Student: The target is a chagasin domain-containing protein of the proteinase inhibitor I42 family, from Mycobacteroides: MRGWGLAVLLVGAVGCSSPVEQVSPSRTPVSSPGADVVATDFDNGGRVQLRVGQVFDIVLADDYETTNCQWHDKNGYDWAVLQPLGSLYDPHKKPPDGSQNATYTSRFTAKGPGAVHVTLSEEDNAYPPRVARSFSIDVDVTTESVNS

The starting design is a 71-residue minibinder: MLRFEIELEETDDGYVIVAYVYETDDGVSEIRFENISFTDEKVARRYARDYRRYLERRQRARERRERRERR

Modelled complex:
Amino acid sequence: MRGWGLAVLLVGAVGCSSPVEQVSPSRTPVSSPGADVVATDFDNGGRVQLRVGQVFDIVLADDYETTNCQWHDKNGYDWAVLQPLGSLYDPHKKPPDGSQNATYTSRFTAKGPGAVHVTLSEEDNAYPPRVARSFSIDVDVTTESVNS
Amino acid sequence: MLRFEIELEETDDGYVIVAYVYETDDGVSEIRFENISFTDEKVARRYARDYRRYLERRQRARERRERRERR
């Protein structure tokens, strides 16, 4: 019998206490209208200002189909300030500088005032994993317009 | 403890990977999910496989760290 589901007794806390509240994550792709603010590879190591409620995209060069490298979000920023909404690998959209054949987009919404530091890392799956590229940006969220 | 599930769903515009990552440590529970869109099923399946390998490496690294920090 090849029924591995039964061998997974990790569900062994069956019928015990109250379960953790199940979160229903979005199952739809990130397909909303364009973001209010966009950062690209040119903004690496920089800073951006957002207002609460704005949508923010980080759009990076990618070529996963050729390189086998994946972008990963490497830090635990405060989701009360900036909340991730999902990612998109688009093989038909080139980065502005034309450096690669595709783009990787990570989308966020500004949830509350504060400051966070976002770090992403493009890594392979070689025996010793290597970081091919990295990206970071400081994000400041305010309740007011940025034209002060 | 890091646990995870990865599912592939077909949509009108292509394919979406939904990754559920359950992180529970010292009474703090977080569920992180990632939806990543693709136009090609083979690309999506390969991406999911690579991401699963990445998560497995992170799980092992966390287990080693916790053993070194034995309290």

Where do they meet?

Tutor: Every structure and binding effect here is computed, not measured in a laboratory. The binder's third strand pairs, backbone to backbone, with target S87 and Y89. Its helix lies across target Y64, E65, Q70 and H72 and reaches the loop carrying N125 and P129. Its first two strands meet the target around R27.

Student: Does binding rise after R46V?

Tutor: No, it is predicted to fall sharply. In the binder's helix, the backbone of R46 hydrogen-bonds to target Y64. With valine, no reliable binding arrangement emerges, so the contacts cannot tell us why.

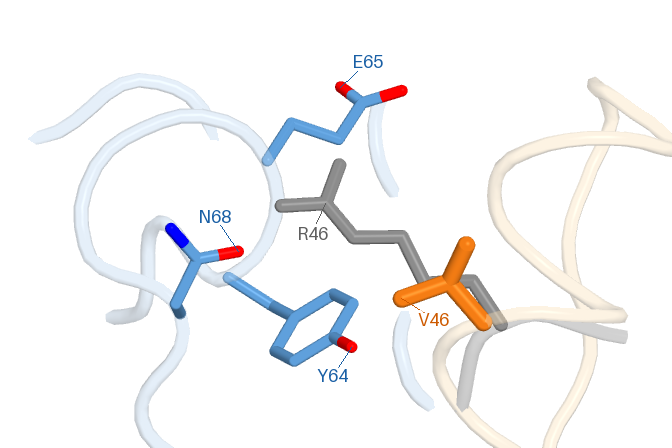
R46V beside target Y64, E65 and N68, with the old side chain gray, the new one orange and target residues blue. Dashes in these pictures mark polar contacts in a single prediction; a bond that most other predictions lack is treated as absent in the text.

Student: Is the D50E mutant a stronger binder than the parent sequence, our best so far?

Tutor: No, weaker in the prediction. Helix residue D50 hydrogen-bonds to target Y64. Glutamate keeps that bond and reaches target N125, but the binder shifts and its R46 loses the backbone bond to Y64. The longer side chain may fit the spacing poorly.

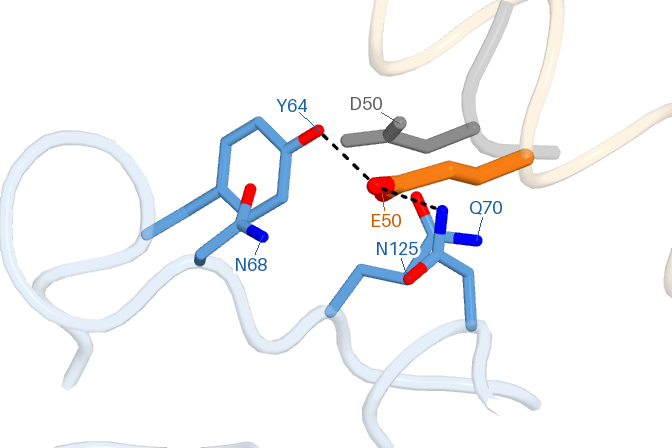
D50E with target Y64, N68, Q70 and N125.

Student: Is R32I bad news for binding?

Tutor: Yes, predicted binding suffers. R32, on the third strand, rests against target W79, whereas isoleucine only grazes target N75. Binder D50 gains a hydrogen bond to target N125, which apparently does not make up for losing arginine's reach.

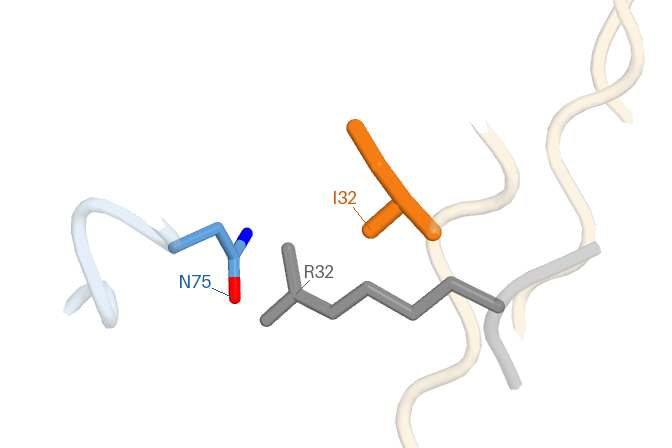
R32I near target N75, with the old binder laid onto the new pose.

Student: Does R3E+R32L make it bind better?

Tutor: No, it is expected to bind worse. Position 3, on the first strand, has no stable target contact either way. Leucine at 32 gives up target W79, though binder I36 gains packing against target Y89. That echoes R32I, but R3E could also contribute.

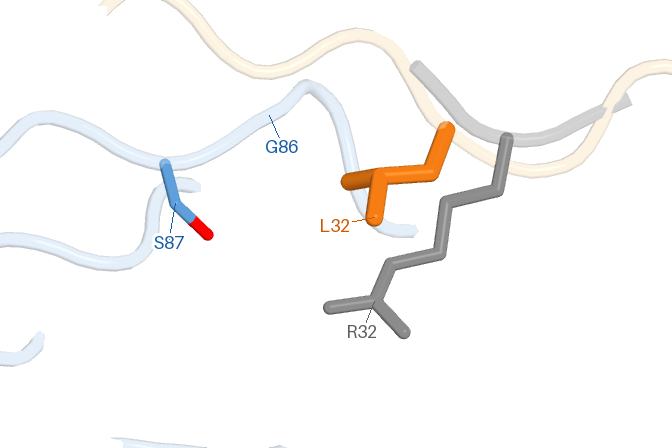
R32L with target G86 and S87, the old binder superimposed on the new pose.

Student: Which better describes A48Y+R58H, stronger or weaker?

Tutor: Stronger, by prediction, and it becomes the parent sequence. Neither helix position had a steady target contact before. Y48 still has none, but H58 now lies against target P129. The binder shifts, its F33 replaces R32 against target W79, and its R32 and E34 hydrogen-bond to the backbone of target D73. The improvement may come from this reseating, and neither change can take sole credit.

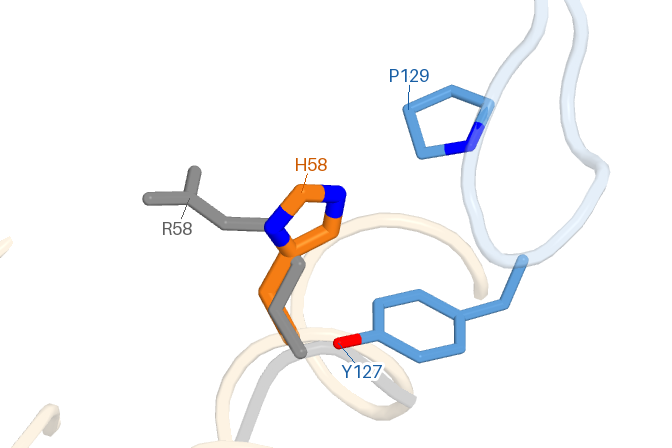
R58H with target Y127 and P129, the old binder laid onto the new pose.

Student: In your view, is N35E+S37Q a gain or a loss?

Tutor: Seemingly a wash in predicted binding, so it is not kept. Both positions retain their strand pairing with the target, plausibly because those bonds use the backbone. Q37 adds contact with target L88, while position 35 leaves target G86 and binder I36 loses target L88, Y89 and Y104.

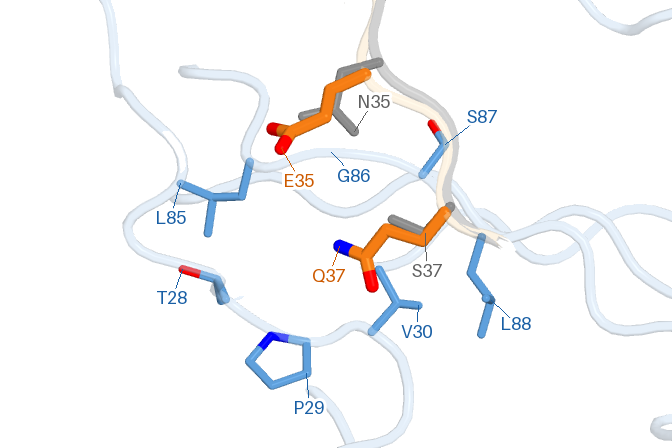
N35E+S37Q with target P29, G86, S87 and L88, the old binder overlaid on the new pose.

Student: Does binding rise after V43N+R53E?

Tutor: No, computed binding falls. Helix residue V43 nestles against target Y64, E65 and Y89. Asparagine hydrogen-bonds to E65 but leaves both tyrosines, while position 53 only brushes target N125 before and after. Lost nonpolar packing is a likely cause, though the changes are not separated.

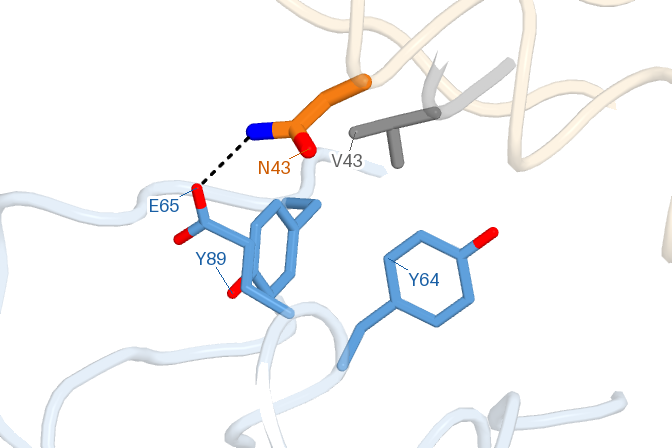
V43N with target Y64, E65 and Y89.

Student: Is R46K a stronger binder than the parent sequence?

Tutor: No, it is modelled as equivalent, and arginine stays. In this parent sequence, R46 packs against target Y64 and E65 and bonds to their backbones. Lysine drops those contacts but retains the hydrogen bond to target N68 and the one from its own backbone to Y64. Arginine's extra contacts appear dispensable.

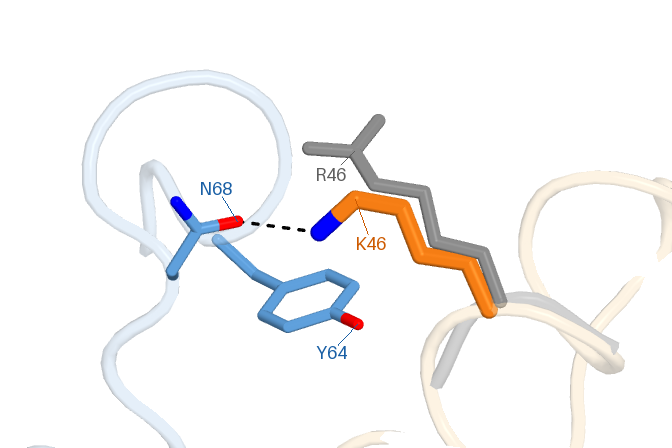
R46K with target Y64 and N68, the old binder laid onto the new pose.

Student: Is V43E+Y47D bad news?

Tutor: Yes, predicted binding suffers badly, and no dependable pose remains. Binder V43 and its helix neighbor Y47 together cover target Y64, E65, Q70 and Y89. Carboxylates are costly to bury against aromatic rings and could repel E65, so either change might be responsible.

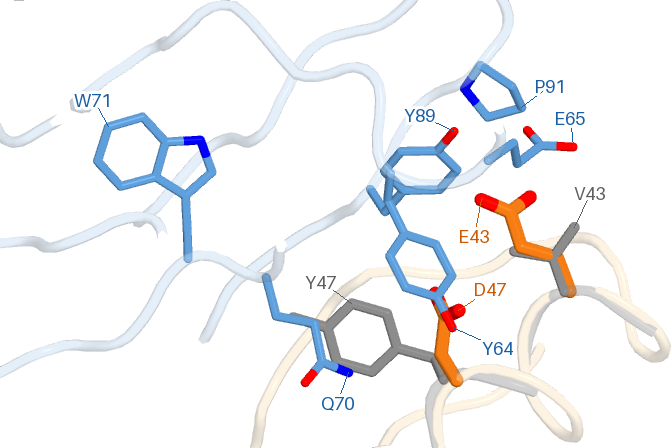
V43E+Y47D laid onto the earlier pose, with target Y64, E65, Q70 and Y89.

Student: Does Y47L+R57Y improve binding?

Tutor: No, it binds far worse in the model. Leucine still touches target Y64 and Q70, but the backbone bond to Q70 goes. Farther along the helix, Y57 gives up arginine's hydrogen bond to the target N125 backbone and adds packing against target P128 and P129. Binder E34 and I36 also lose contacts. The lost hydrogen bonds may matter more than the added packing.

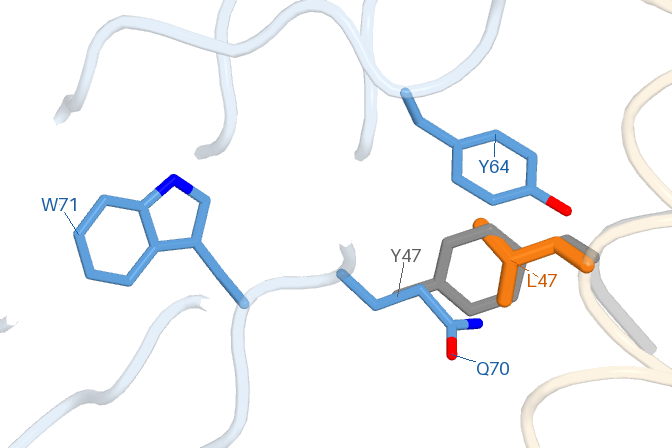
Y47L with target Y64, Q70 and W71.

Student: Is S37R better described as stronger or weaker?

Tutor: Neither; predicted binding is equivalent, so serine stays. Arginine preserves the backbone pairing with target S87 and Y89 and leans on target L88, while binder I36 loses L88 and Y89. As with glutamine here, packing seems merely to be traded.

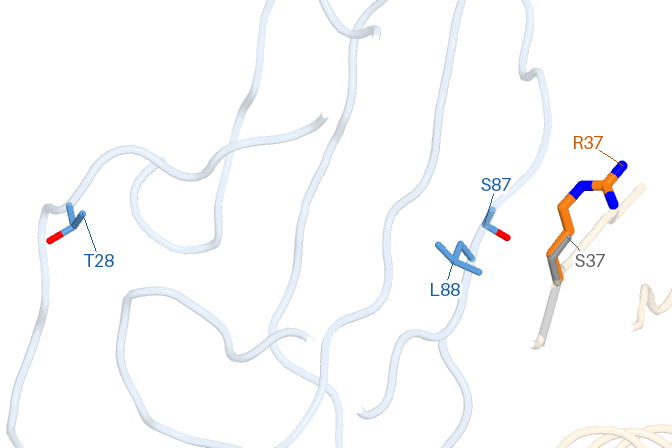
S37R with target T28, S87 and L88.

Student: Would you call V43F+R57T a gain or a loss?

Tutor: A large predicted loss. Phenylalanine touches target Y64, E65 and Y89, just as valine does, but the binder shifts and its R32 loses the bond to target D73. Threonine at 57 stays against target Y127 without arginine's bond to the N125 backbone. Both mutants that replace R57 fare very poorly, which suggests that bond matters, although each carries another change.

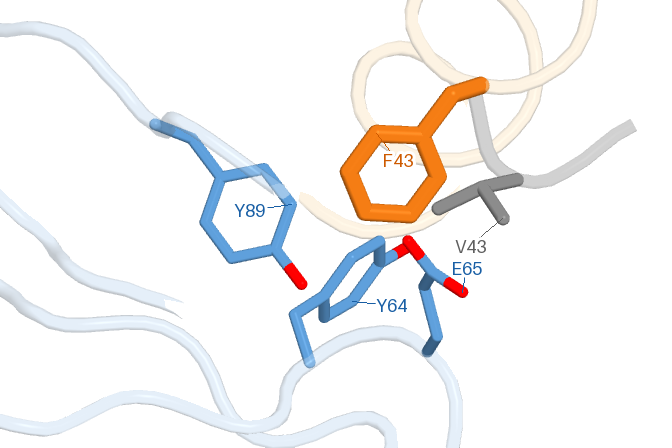
V43F with target Y64, E65 and Y89.

Student: Does binding rise after R46T+H58Q?

Tutor: No, it stays flat in the prediction, and neither change is kept. T46 retains only its backbone bond to target Y64, and Q58 lets go of target P129. Neither original side chain seems essential here. Threonine is branched like valine, so branching alone cannot explain R46V, which also has a different parent sequence.

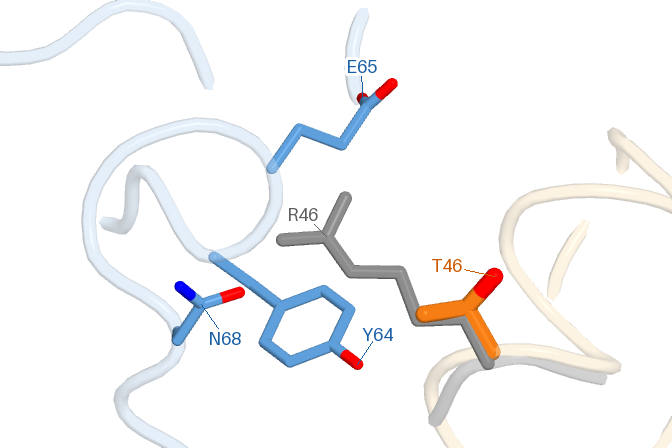
R46T with target Y64, E65 and N68.

Student: Is I36L stronger than the parent sequence?

Tutor: No, it is computed to be weaker. At this strand position, both isomers touch target S87, L88, Y89 and Y104. Binder E34 loses its bond to the target D73 backbone, but the local contacts offer no explanation.

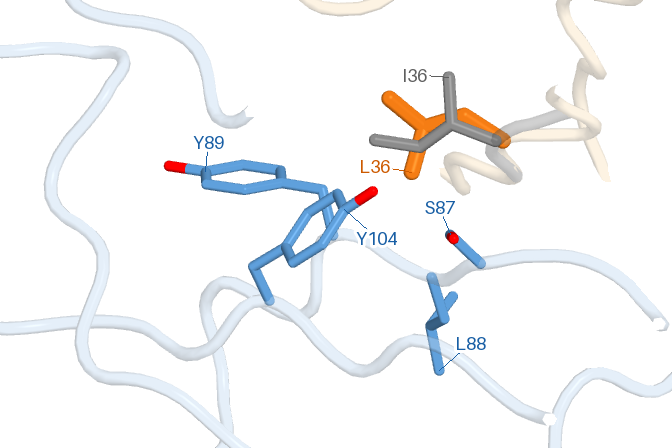
I36L with target S87, L88, Y89 and Y104.

Student: Is Y54R bad news for binding?

Tutor: No, good news: predicted binding rises, and this becomes the parent sequence. Arginine preserves this helix position's packing against target H72, E123 and P129. Tyrosine's hydrogen bonds with target K74, E123 and N125 give way to a salt bridge with E123 and a bond to the D124 backbone. Binder E34 also gains a hydrogen bond to target H72. Pairing opposite charges probably outweighs the cost of sitting near the positive K74.

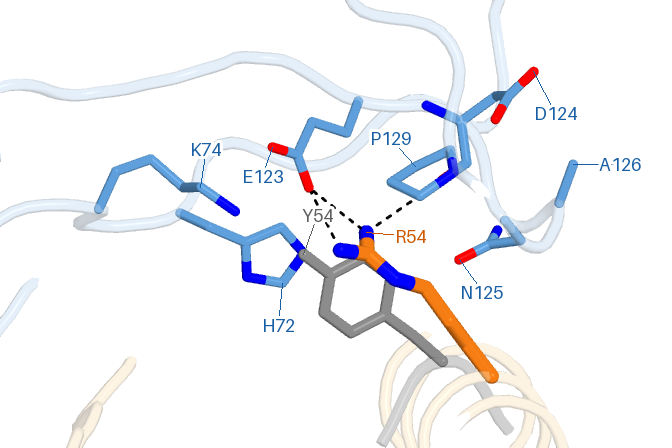
Y54R with target H72, K74, E123, D124 and P129.

Student: Does D13M+I36T make it bind better?

Tutor: No, modelled binding stays about the same, and the parent sequence stands. Loop residue D13 only skims target R27, T28 and P29, and methionine makes no lasting contact. T36 swaps packing against target Y104 for a hydrogen bond to target S87, perhaps an even exchange.

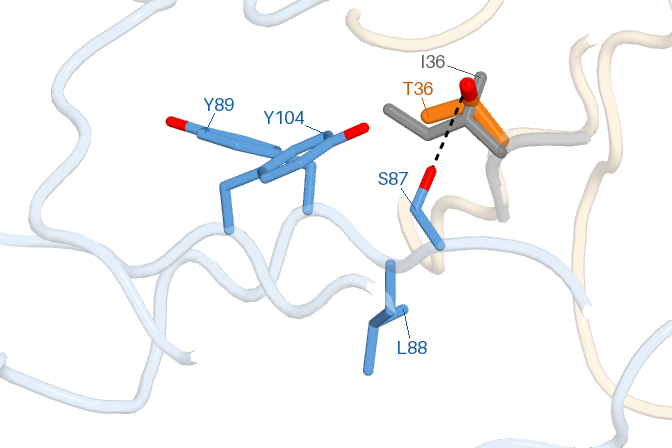
I36T with target S87, L88, Y89 and Y104.

Student: Which describes D26G+T39E, stronger or weaker?

Tutor: Neither; it is predicted to bind equivalently and is not carried forward. Both positions are in binder loops, and 26 has no steady target contact either way. T39 grazes target V30, whereas glutamate hydrogen-bonds to target H92. Competition from water may leave that bond worth little.

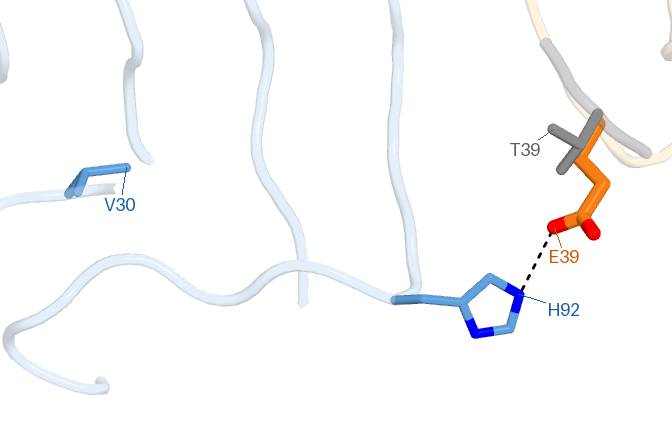
T39E with target V30 and H92.

Student: Is D50Y+A61E a gain or a loss?

Tutor: Seemingly a loss, going by the prediction. Y50 rests against target N68 but lacks aspartate's hydrogen bond to target Y64. Helix position 61 touches target Y127 with either side chain. Together with D50E, this suggests that a short side chain suits position 50, although A61E may share the blame.

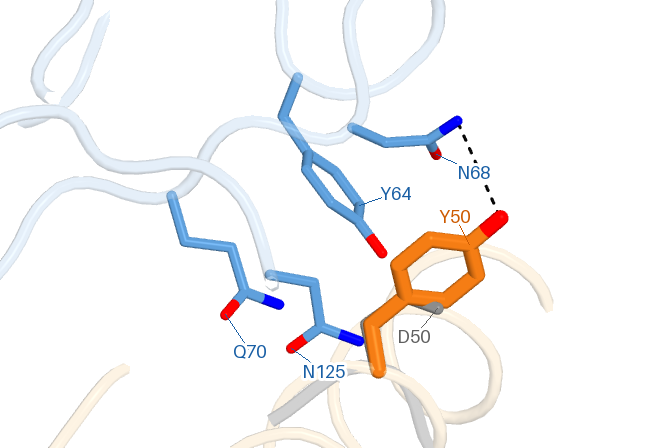
D50Y with target Y64, N68, Q70 and N125, the old binder laid onto the new pose.

Student: Which design comes out best overall?

Tutor: The one carrying A48Y+Y54R+R58H, predicted to bind far better than the start: MLRFEIELEETDDGYVIVAYVYETDDGVSEIRFENISFTDEKVARRYYRDYRRRLERHQRARERRERRERR

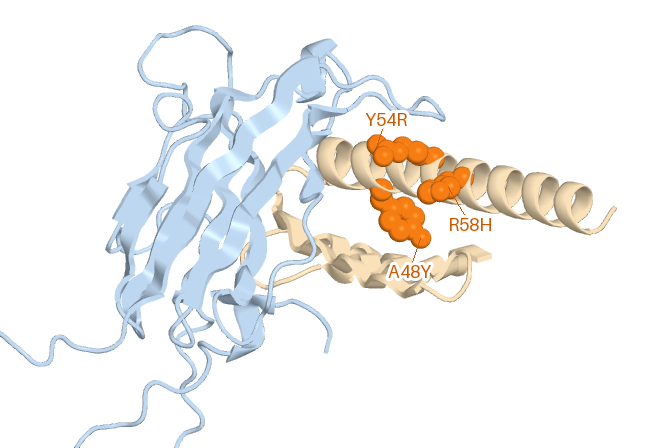
The final complex, with the target pale blue, the binder pale orange and side chains that differ from the start as orange spheres.

Student: What does this target want from a binder?

Tutor: The predictions favor a paired strand beside a closely fitted helix. On the strand, binder positions 35 and 37 supply backbone bonds to target S87 and Y89 and tolerate the longer polar side chains tried. Binder F33 covers target W79, E34 bonds to target H72 and D73, and position 36 seems to prefer isoleucine or threonine to leucine.

On the helix, they favor a small nonpolar residue at 43, tyrosine at 47 and aspartate at 50, all gathered around target Y64. Farther along, they favor arginine at 54 to pair with target E123 and arginine at 57 to reach the target N125 backbone, with binder H58 and A61 against target Y127. The evidence for 43, 47 and 57 comes from paired changes, so it is less certain.

They argue against acidic residues at 43 and 47 together, extra bulk at 43 or 50, and, at least in the starting design, valine at 46 or isoleucine or leucine at 32. An added contact alone often brings no predicted gain, so judge each change by what the whole interface keeps.